Replacements in a nanobody modelled against a TniQ family protein

Target, a TniQ family protein from Burkholderiaceae: MLLSTPRFPILTLDEAKLTPALGYLFHRKWIDPYESLVSILWKFEKANSLSGRVLAHLMGPDIDPYEGIVPKLGVVDIDRLHGALGLPKTTLREALLAPTERRRFSATFRHCRRCIAHGYHSVVHQVETIYRCPAHHCALESACHSCGYEAPYRVNVQLLETPYRCSQCRESYGGYGWRPSEARPMQAGYRKALARKYVGIALGL

Starting nanobody (numbered sequentially, as is the target): EVQLVESGGGLVQAGESLRLSCAASGSISDIDIDGWYRQPPGKQREGVAAISSDDIEAYAESVKGRFAISKANAKNTVYLQMNSLRPEDTAVYYCKVEASGLDYWGQGTQVTVSS

Here is the predicted structure of the unmutated complex.
């Protein structure tokens, strides 16, 4: 399937009213299970050449794009995201942090180099008790290999406008990330490993 | 106000089976995870089994292969099938529902496995 470019630059439209009817390109099949909101928004940005300010606004009408938010369940406007992205609300809820007594999340952005190279970041990567990627078994990293910067896990312009790269020095976290022309689902075994690990954390595993 | 009610506990012999049920007294929307936990005598509560809205299952290692979690969405009911029961499975069993950032707990049901 050939991917189309947007019919016109976003800057000429009311960005607060983004909908698929405006010709934005996004497919549910691009999203893997428990993919994080930041990863979903990076793909939406890459497919449509959107600014970080536009993307931040999708999380809620009153969000300051430069402060951003920690993407927690109950804080993000899921209805607004559903309307803009066309993704099921269950998928969007799975993309958010849902802390419980047994499930705590890191305040710093953490990632698997190999998942990032595929264009994937997961809420599982943010779980404090998980130190290795369930799919790739590599160590989860928070510091940029080049400059040592540890990004806060806040979805703001700084994070959104550096897809798959360190927001301080722009060095890639792994490979070239994701592009619509190279979209493909994550291997089924990897998807199941990530999902099973997330569910197991509820049990204290 | 929603309440979770467990049923199906009781006294059984080692090697026998029990099926626990957990039913909600009202509607819980946007359920993310259904789970079963247990508290053995004199020990802290521990996770047993969980199932996600996408039917992904997880089990404690001590029960894997013997216990099976399932749900009937039309009835808002989650089940725990417990086979090949052992005396160390003796505990109060609790159901828990995680929905929309809230945790709902049942009151618990006693399971006692005699040797």

All structures and effects on binding described here were computed, and none was tested by experiment.

The first mutant combined A50S, E57M and Y59P in CDR2. A50 had rested against target L203, while E57 grazed target R196 and Y59 grazed target L203 and L205. Predicted affinity decreased sharply, and the starting nanobody remained the working design. The mutant could not be placed reliably on the target, so no new contacts could be read. Proline may have distorted the backbone, or serine may have suited the neighbouring leucine poorly.

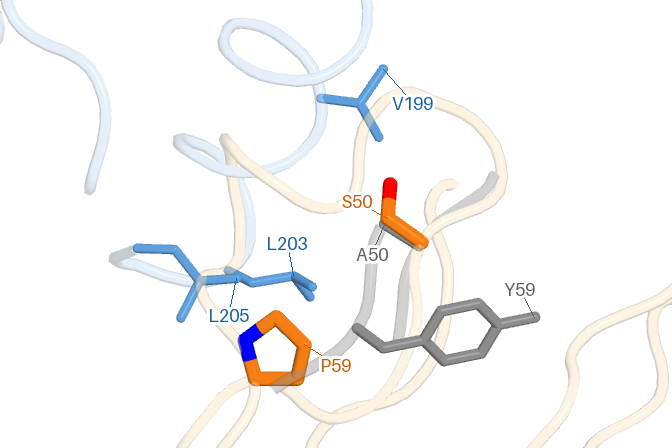
A50S and Y59P laid onto the earlier pose near target V199, L203 and L205, with old side chains gray, new ones orange and target residues blue. Throughout, dashed lines are the polar contacts of just the one model drawn; the text follows the consensus of the predictions, so the two can differ.

D54E in CDR2 was tried with E98L and S100N in CDR3. D54 had lain near the like-charged target E94, E98 had formed a salt bridge with target R103, and S100 had brushed target L73. The combination was predicted to be harmful and was dropped. E54 and L98 held no lasting contact, and N100 only skimmed target R93. Binder D30 also lost its salt bridge to R93, and binder D32 approached target E94. Losing two charge pairs was a plausible cause.

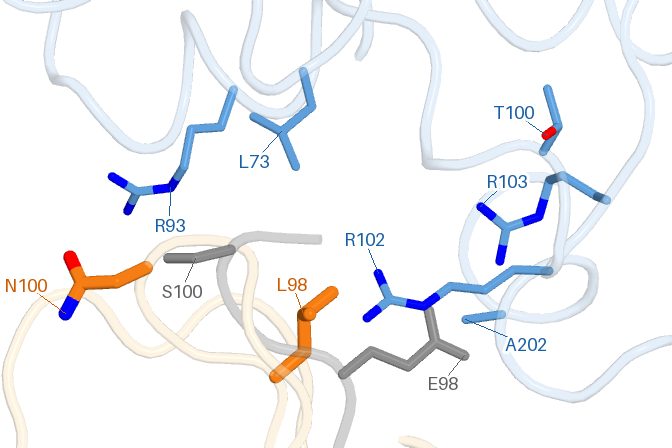
E98L and S100N with target L73, R93, R103 and nearby residues.

S53H changed a CDR2 serine that had only just reached target E94. Predicted affinity was essentially unchanged, and the working design stayed as it was. H53 lay against E94 and hydrogen-bonded to it, and binder R45 gained a backbone hydrogen bond with target R102. These added polar contacts may only have repaid the cost of displacing water.

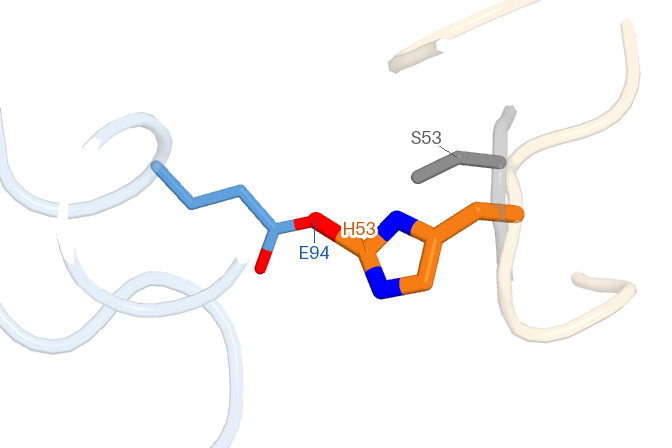
S53H beside target E94.

Another mutant carried D32Y in CDR1, I56M in CDR2 and E98Q. D32 had lightly touched target L73 and R93, I56 had sat against target A195, R196 and V199, and E98 had paired with target R103. The modelled interaction became much weaker, and the mutant was discarded. Y32 grazed target T90, E94 and Y198. M56 kept A195 but exchanged R196 and V199 for target K192, and neutral Q98 formed no salt bridge. These losses probably outweighed a new hydrogen bond between binder D54 and target Y34.

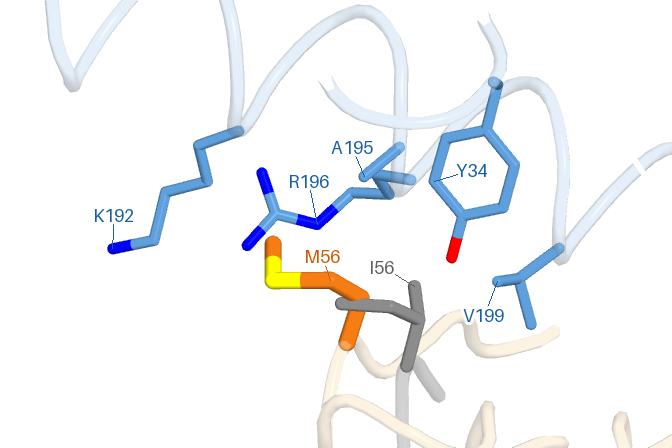
I56M with target K192, A195, R196 and V199.

D32P and I33L were then combined with S100A. I33, in CDR1, had leaned on target A202, whereas D32 had marginal contact with target L73 and R93, and S100 with L73. This set was predicted to be highly damaging and was not kept. P32 brushed target E94, and A100 still brushed L73. L33 moved to target V199, which binder I56 no longer engaged, suggesting that the altered CDR1 disturbed the neighbouring hydrophobic fit.

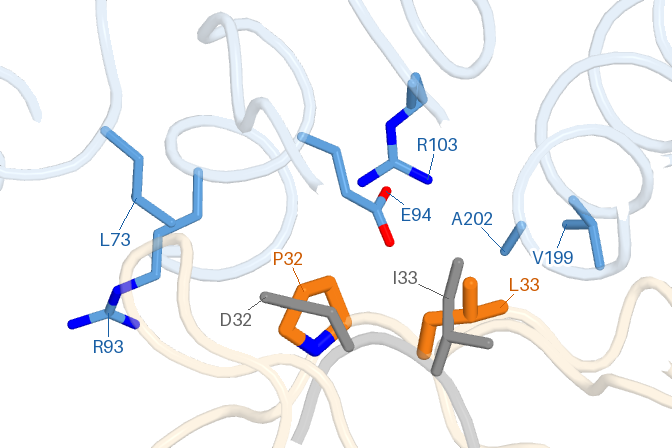
I33L and D32P with target R93, E94, V199, A202 and nearby residues.

I56L, made alone, exchanged the isoleucine covering target A195, R196 and V199 for its isomer. Predicted affinity decreased steeply, so I56 stayed. L56 retained only A195. Because the two residues are similar in size and hydrophobicity, shape was the likely difference: isoleucine branches at the β-carbon, next to the backbone, and leucine one carbon further out.

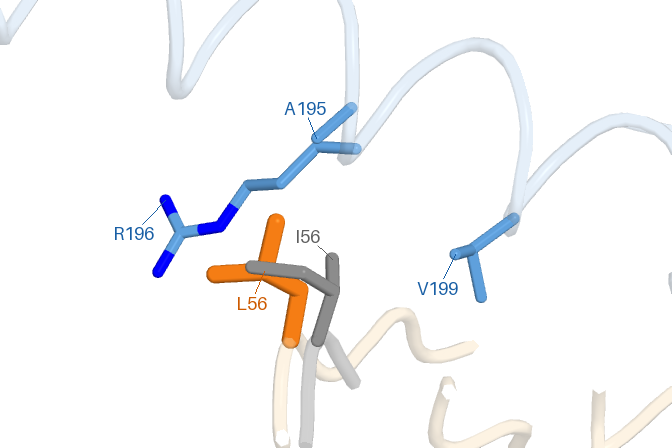
I56L against target A195, R196 and V199.

S52R in CDR2 came with Y59H and E98G. S52 had skimmed target Y34 and V199, Y59 had skimmed target L203 and L205, and E98 had bridged to target R103. The mutant was predicted to be very harmful and was set aside. R52 nevertheless lay against Y34 and V199, hydrogen-bonded to Y34 and formed a salt bridge with target E94. H59 grazed only L205, G98 made no stable contact, and binder D30 shifted its packing from target R93 to T90. The arginine's gains apparently failed to offset the changes elsewhere.

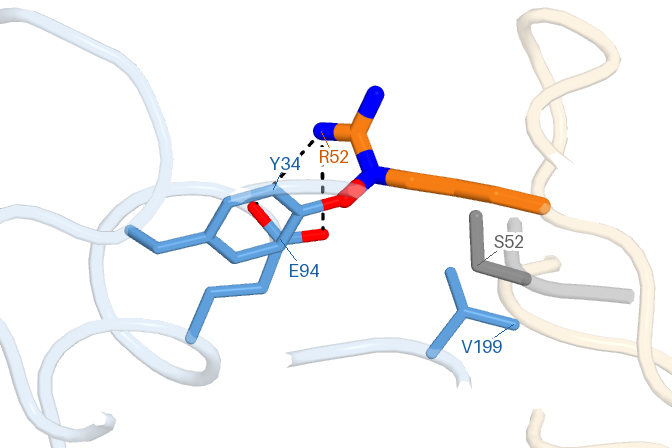
S52R with target Y34, E94 and V199.

A58V enlarged a CDR2 alanine whose only close contact had been target V199. The modelled interaction got stronger, and this mutant became the working design. V58 fitted against target R196, V199, G200 and L203. Its two extra methyl groups probably filled space on this helix, where glycine's lack of a side chain leaves room between larger neighbours.

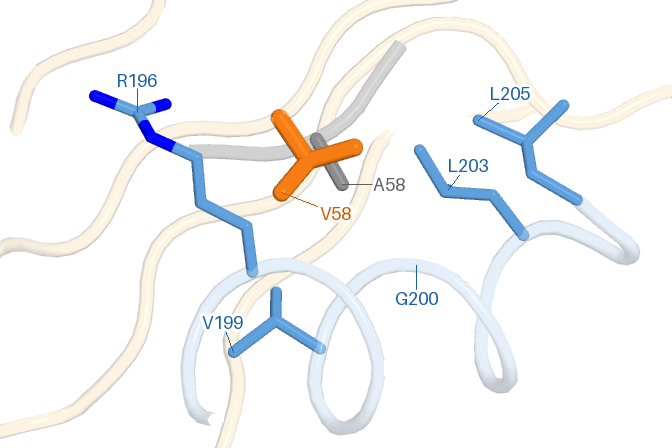
A58V with target R196, V199, G200, L203 and L205.

I33Y, S53I and D54H were introduced on that background. I33 had contacted target A202, S53 had grazed target E94, and D54 had sat near the same glutamate. Predicted affinity decreased, and the replacements were not retained. Y33 still met A202, I53 reached target T90, and H54 lay against target P33, Y34 and E94, with a hydrogen bond to E94. These contacts looked favourable and did not explain the decline.

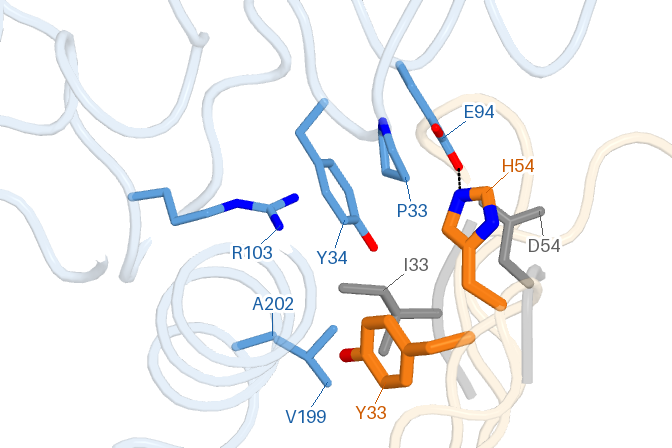
D54H and I33Y with target P33, Y34, E94, A202 and nearby residues.

D30G removed a CDR1 side chain that had lain along target R93 and formed a salt bridge with it. The replacement was predicted to be harmless but offered no gain, so D30 was kept. G30 made only glancing contact with R93. This charge pair therefore seemed to contribute little by itself, which made its loss a less likely cause of the earlier decline with D54E, E98L and S100N.

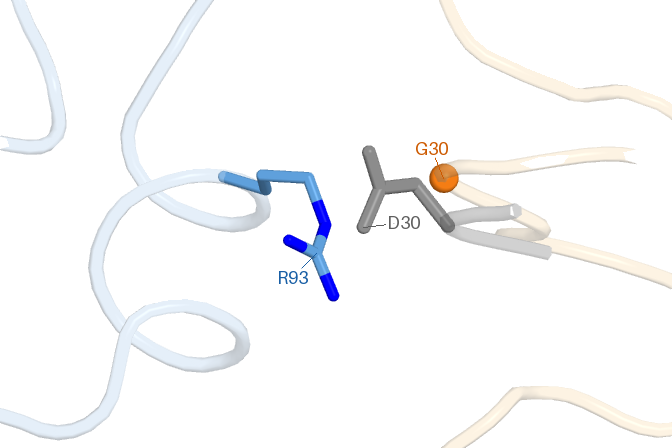
D30G beside target R93.

S53H was next combined with I56T and, in CDR3, D103V. S53 had been at the edge of target E94, I56 had covered target A195, R196 and V199, and D103 had grazed target T100. Together they were predicted to be advantageous, and all three entered the working design. H53 hydrogen-bonded to E94, and V103 still only grazed T100. T56 preserved all three helix contacts, unlike leucine or methionine, probably because it shares isoleucine's β-branch. S53H alone had made no difference earlier, and the gain could not be assigned to one replacement.

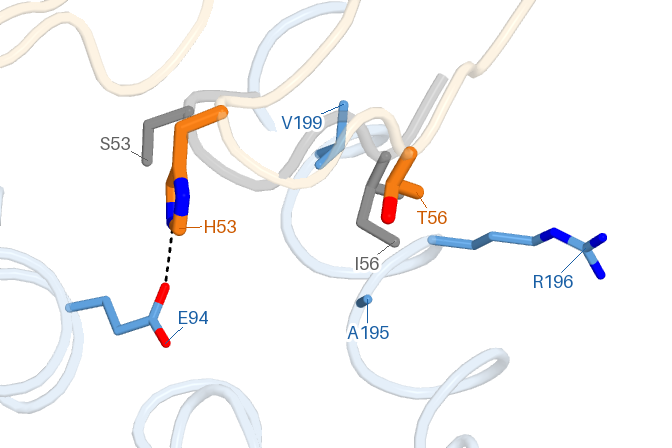
I56T and S53H with target E94, A195, R196 and V199.

A further mutant contained S52G, Y59T and E98N. S52 had lightly touched target Y34 and V199, Y59 had lightly touched target L203 and L205, and E98 had paired with target R103. The modelled interaction got weaker, leaving the working design unchanged. G52 kept its faint contacts, T59 grazed only L205, and N98 had no persistent partner. CDR1 also rearranged: D30 traded its salt bridge with target R93 for a backbone hydrogen bond, D32 hydrogen-bonded to target T90, and I33 left target A202. Loss of the charge at position 98 was again a possible cause.

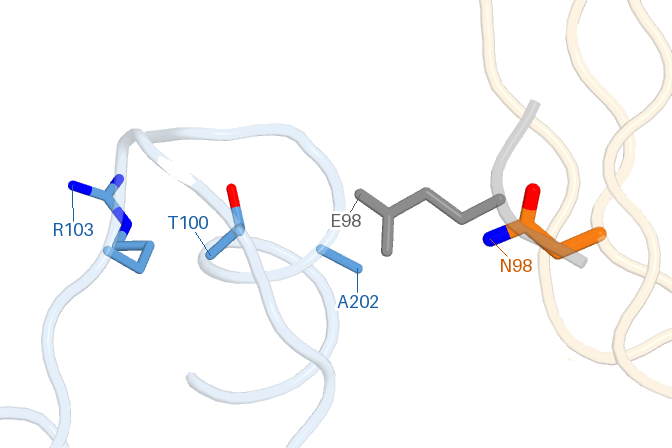
E98N with target T100, R103 and A202.

D54G and S100E were tested with L102K in CDR3. D54 had by then only brushed target Y34 and A195, S100 had brushed target L73 and R93, and L102 had made no regular contact. Predicted affinity increased, and this mutant became the working design. Neither G54 nor K102 engaged the target consistently, and E100 still only brushed L73 and R93. Elsewhere, binder D32 settled against R93, H53 against target T90, and I33 left target A202. The benefit may have been indirect, through loop positioning or added negative charge near R93.

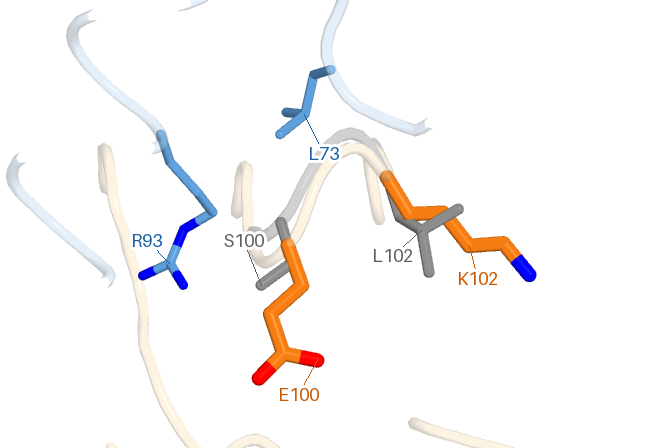
S100E and L102K with target L73 and R93.

D32S and V58S were combined with G101K in CDR3. D32 had been lying against target R93 in a salt bridge, V58 had spanned target R196, V199, G200 and L203, and G101 had skimmed target L73. The mutant was predicted to be damaging and was not adopted. S32 and K101 had no stable contacts, although binder E100 now paired with R93 and I33 returned to target A202. S58 retained only V199, as alanine had, so the space filled by valine had probably reopened.

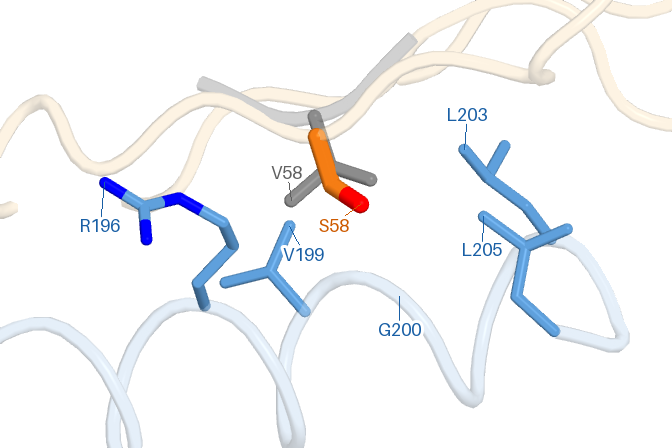
V58S with target R196, V199, G200, L203 and L205.

D32L, I33M and Y59K were made together. D32 had paired with target R93, I33 had rested on target Y198, and Y59 had grazed target L203 and L205. Predicted affinity decreased, and the working design was retained. L32 lay against R93 but could form no salt bridge, M33 contacted Y198 and target V199, and K59 kept the light leucine contacts. The missing charge pair may have mattered, although it was not tested separately.

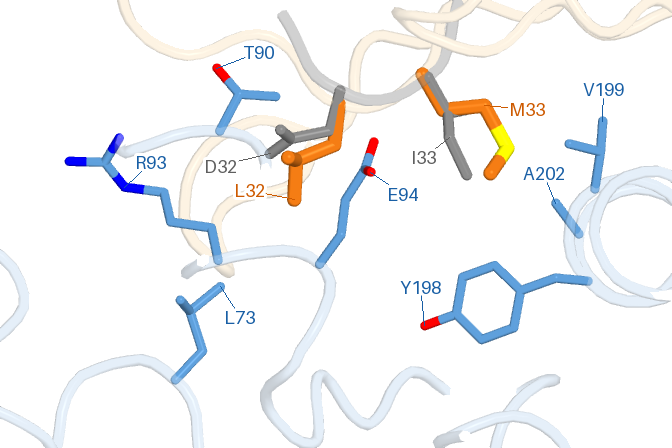
I33M and D32L with target R93, Y198, V199 and nearby residues.

The best design overall carried S53H, D54G, I56T, A58V, S100E, L102K and D103V. Its modelled interaction was far stronger than that of the starting nanobody, and its interface was predicted with confidence.

Final nanobody: EVQLVESGGGLVQAGESLRLSCAASGSISDIDIDGWYRQPPGKQREGVAAISHGDTEVYAESVKGRFAISKANAKNTVYLQMNSLRPEDTAVYYCKVEAEGKVYWGQGTQVTVSS

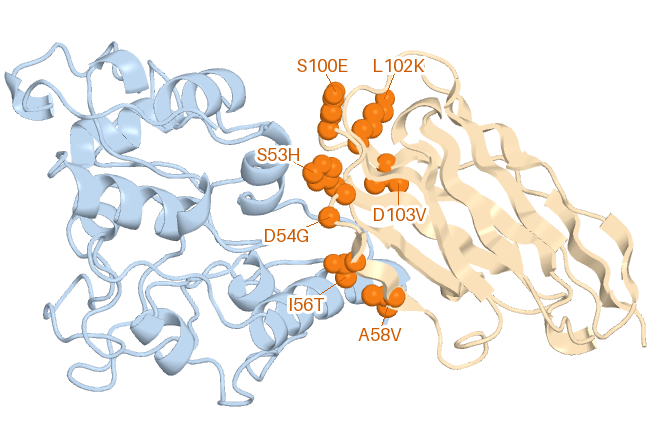
The final complex, with the target pale blue, the nanobody pale orange and side chains differing from the start as orange spheres.

Overall, the predictions favoured a close fit to the target helix running from A195 to L203. The clearest evidence supported compact, β-branched binder residues there: valine at 58, and threonine or isoleucine at 56. Binder I33 contacted target Y198, A50 and framework Y37 contacted target L203, and Y37 hydrogen-bonded to the backbone of target A202. Acidic side chains suited the flanking arginines, with binder D32 and the more dispensable D30 facing target R93, and E98 facing target R103. The predictions argued against leucine at 56 and a smaller residue at 58. Every mutant that replaced D32, I33, Y59 or E98 also fared worse, though always with other replacements present. Added contacts around target Y34 and E94 did not reliably raise predicted affinity.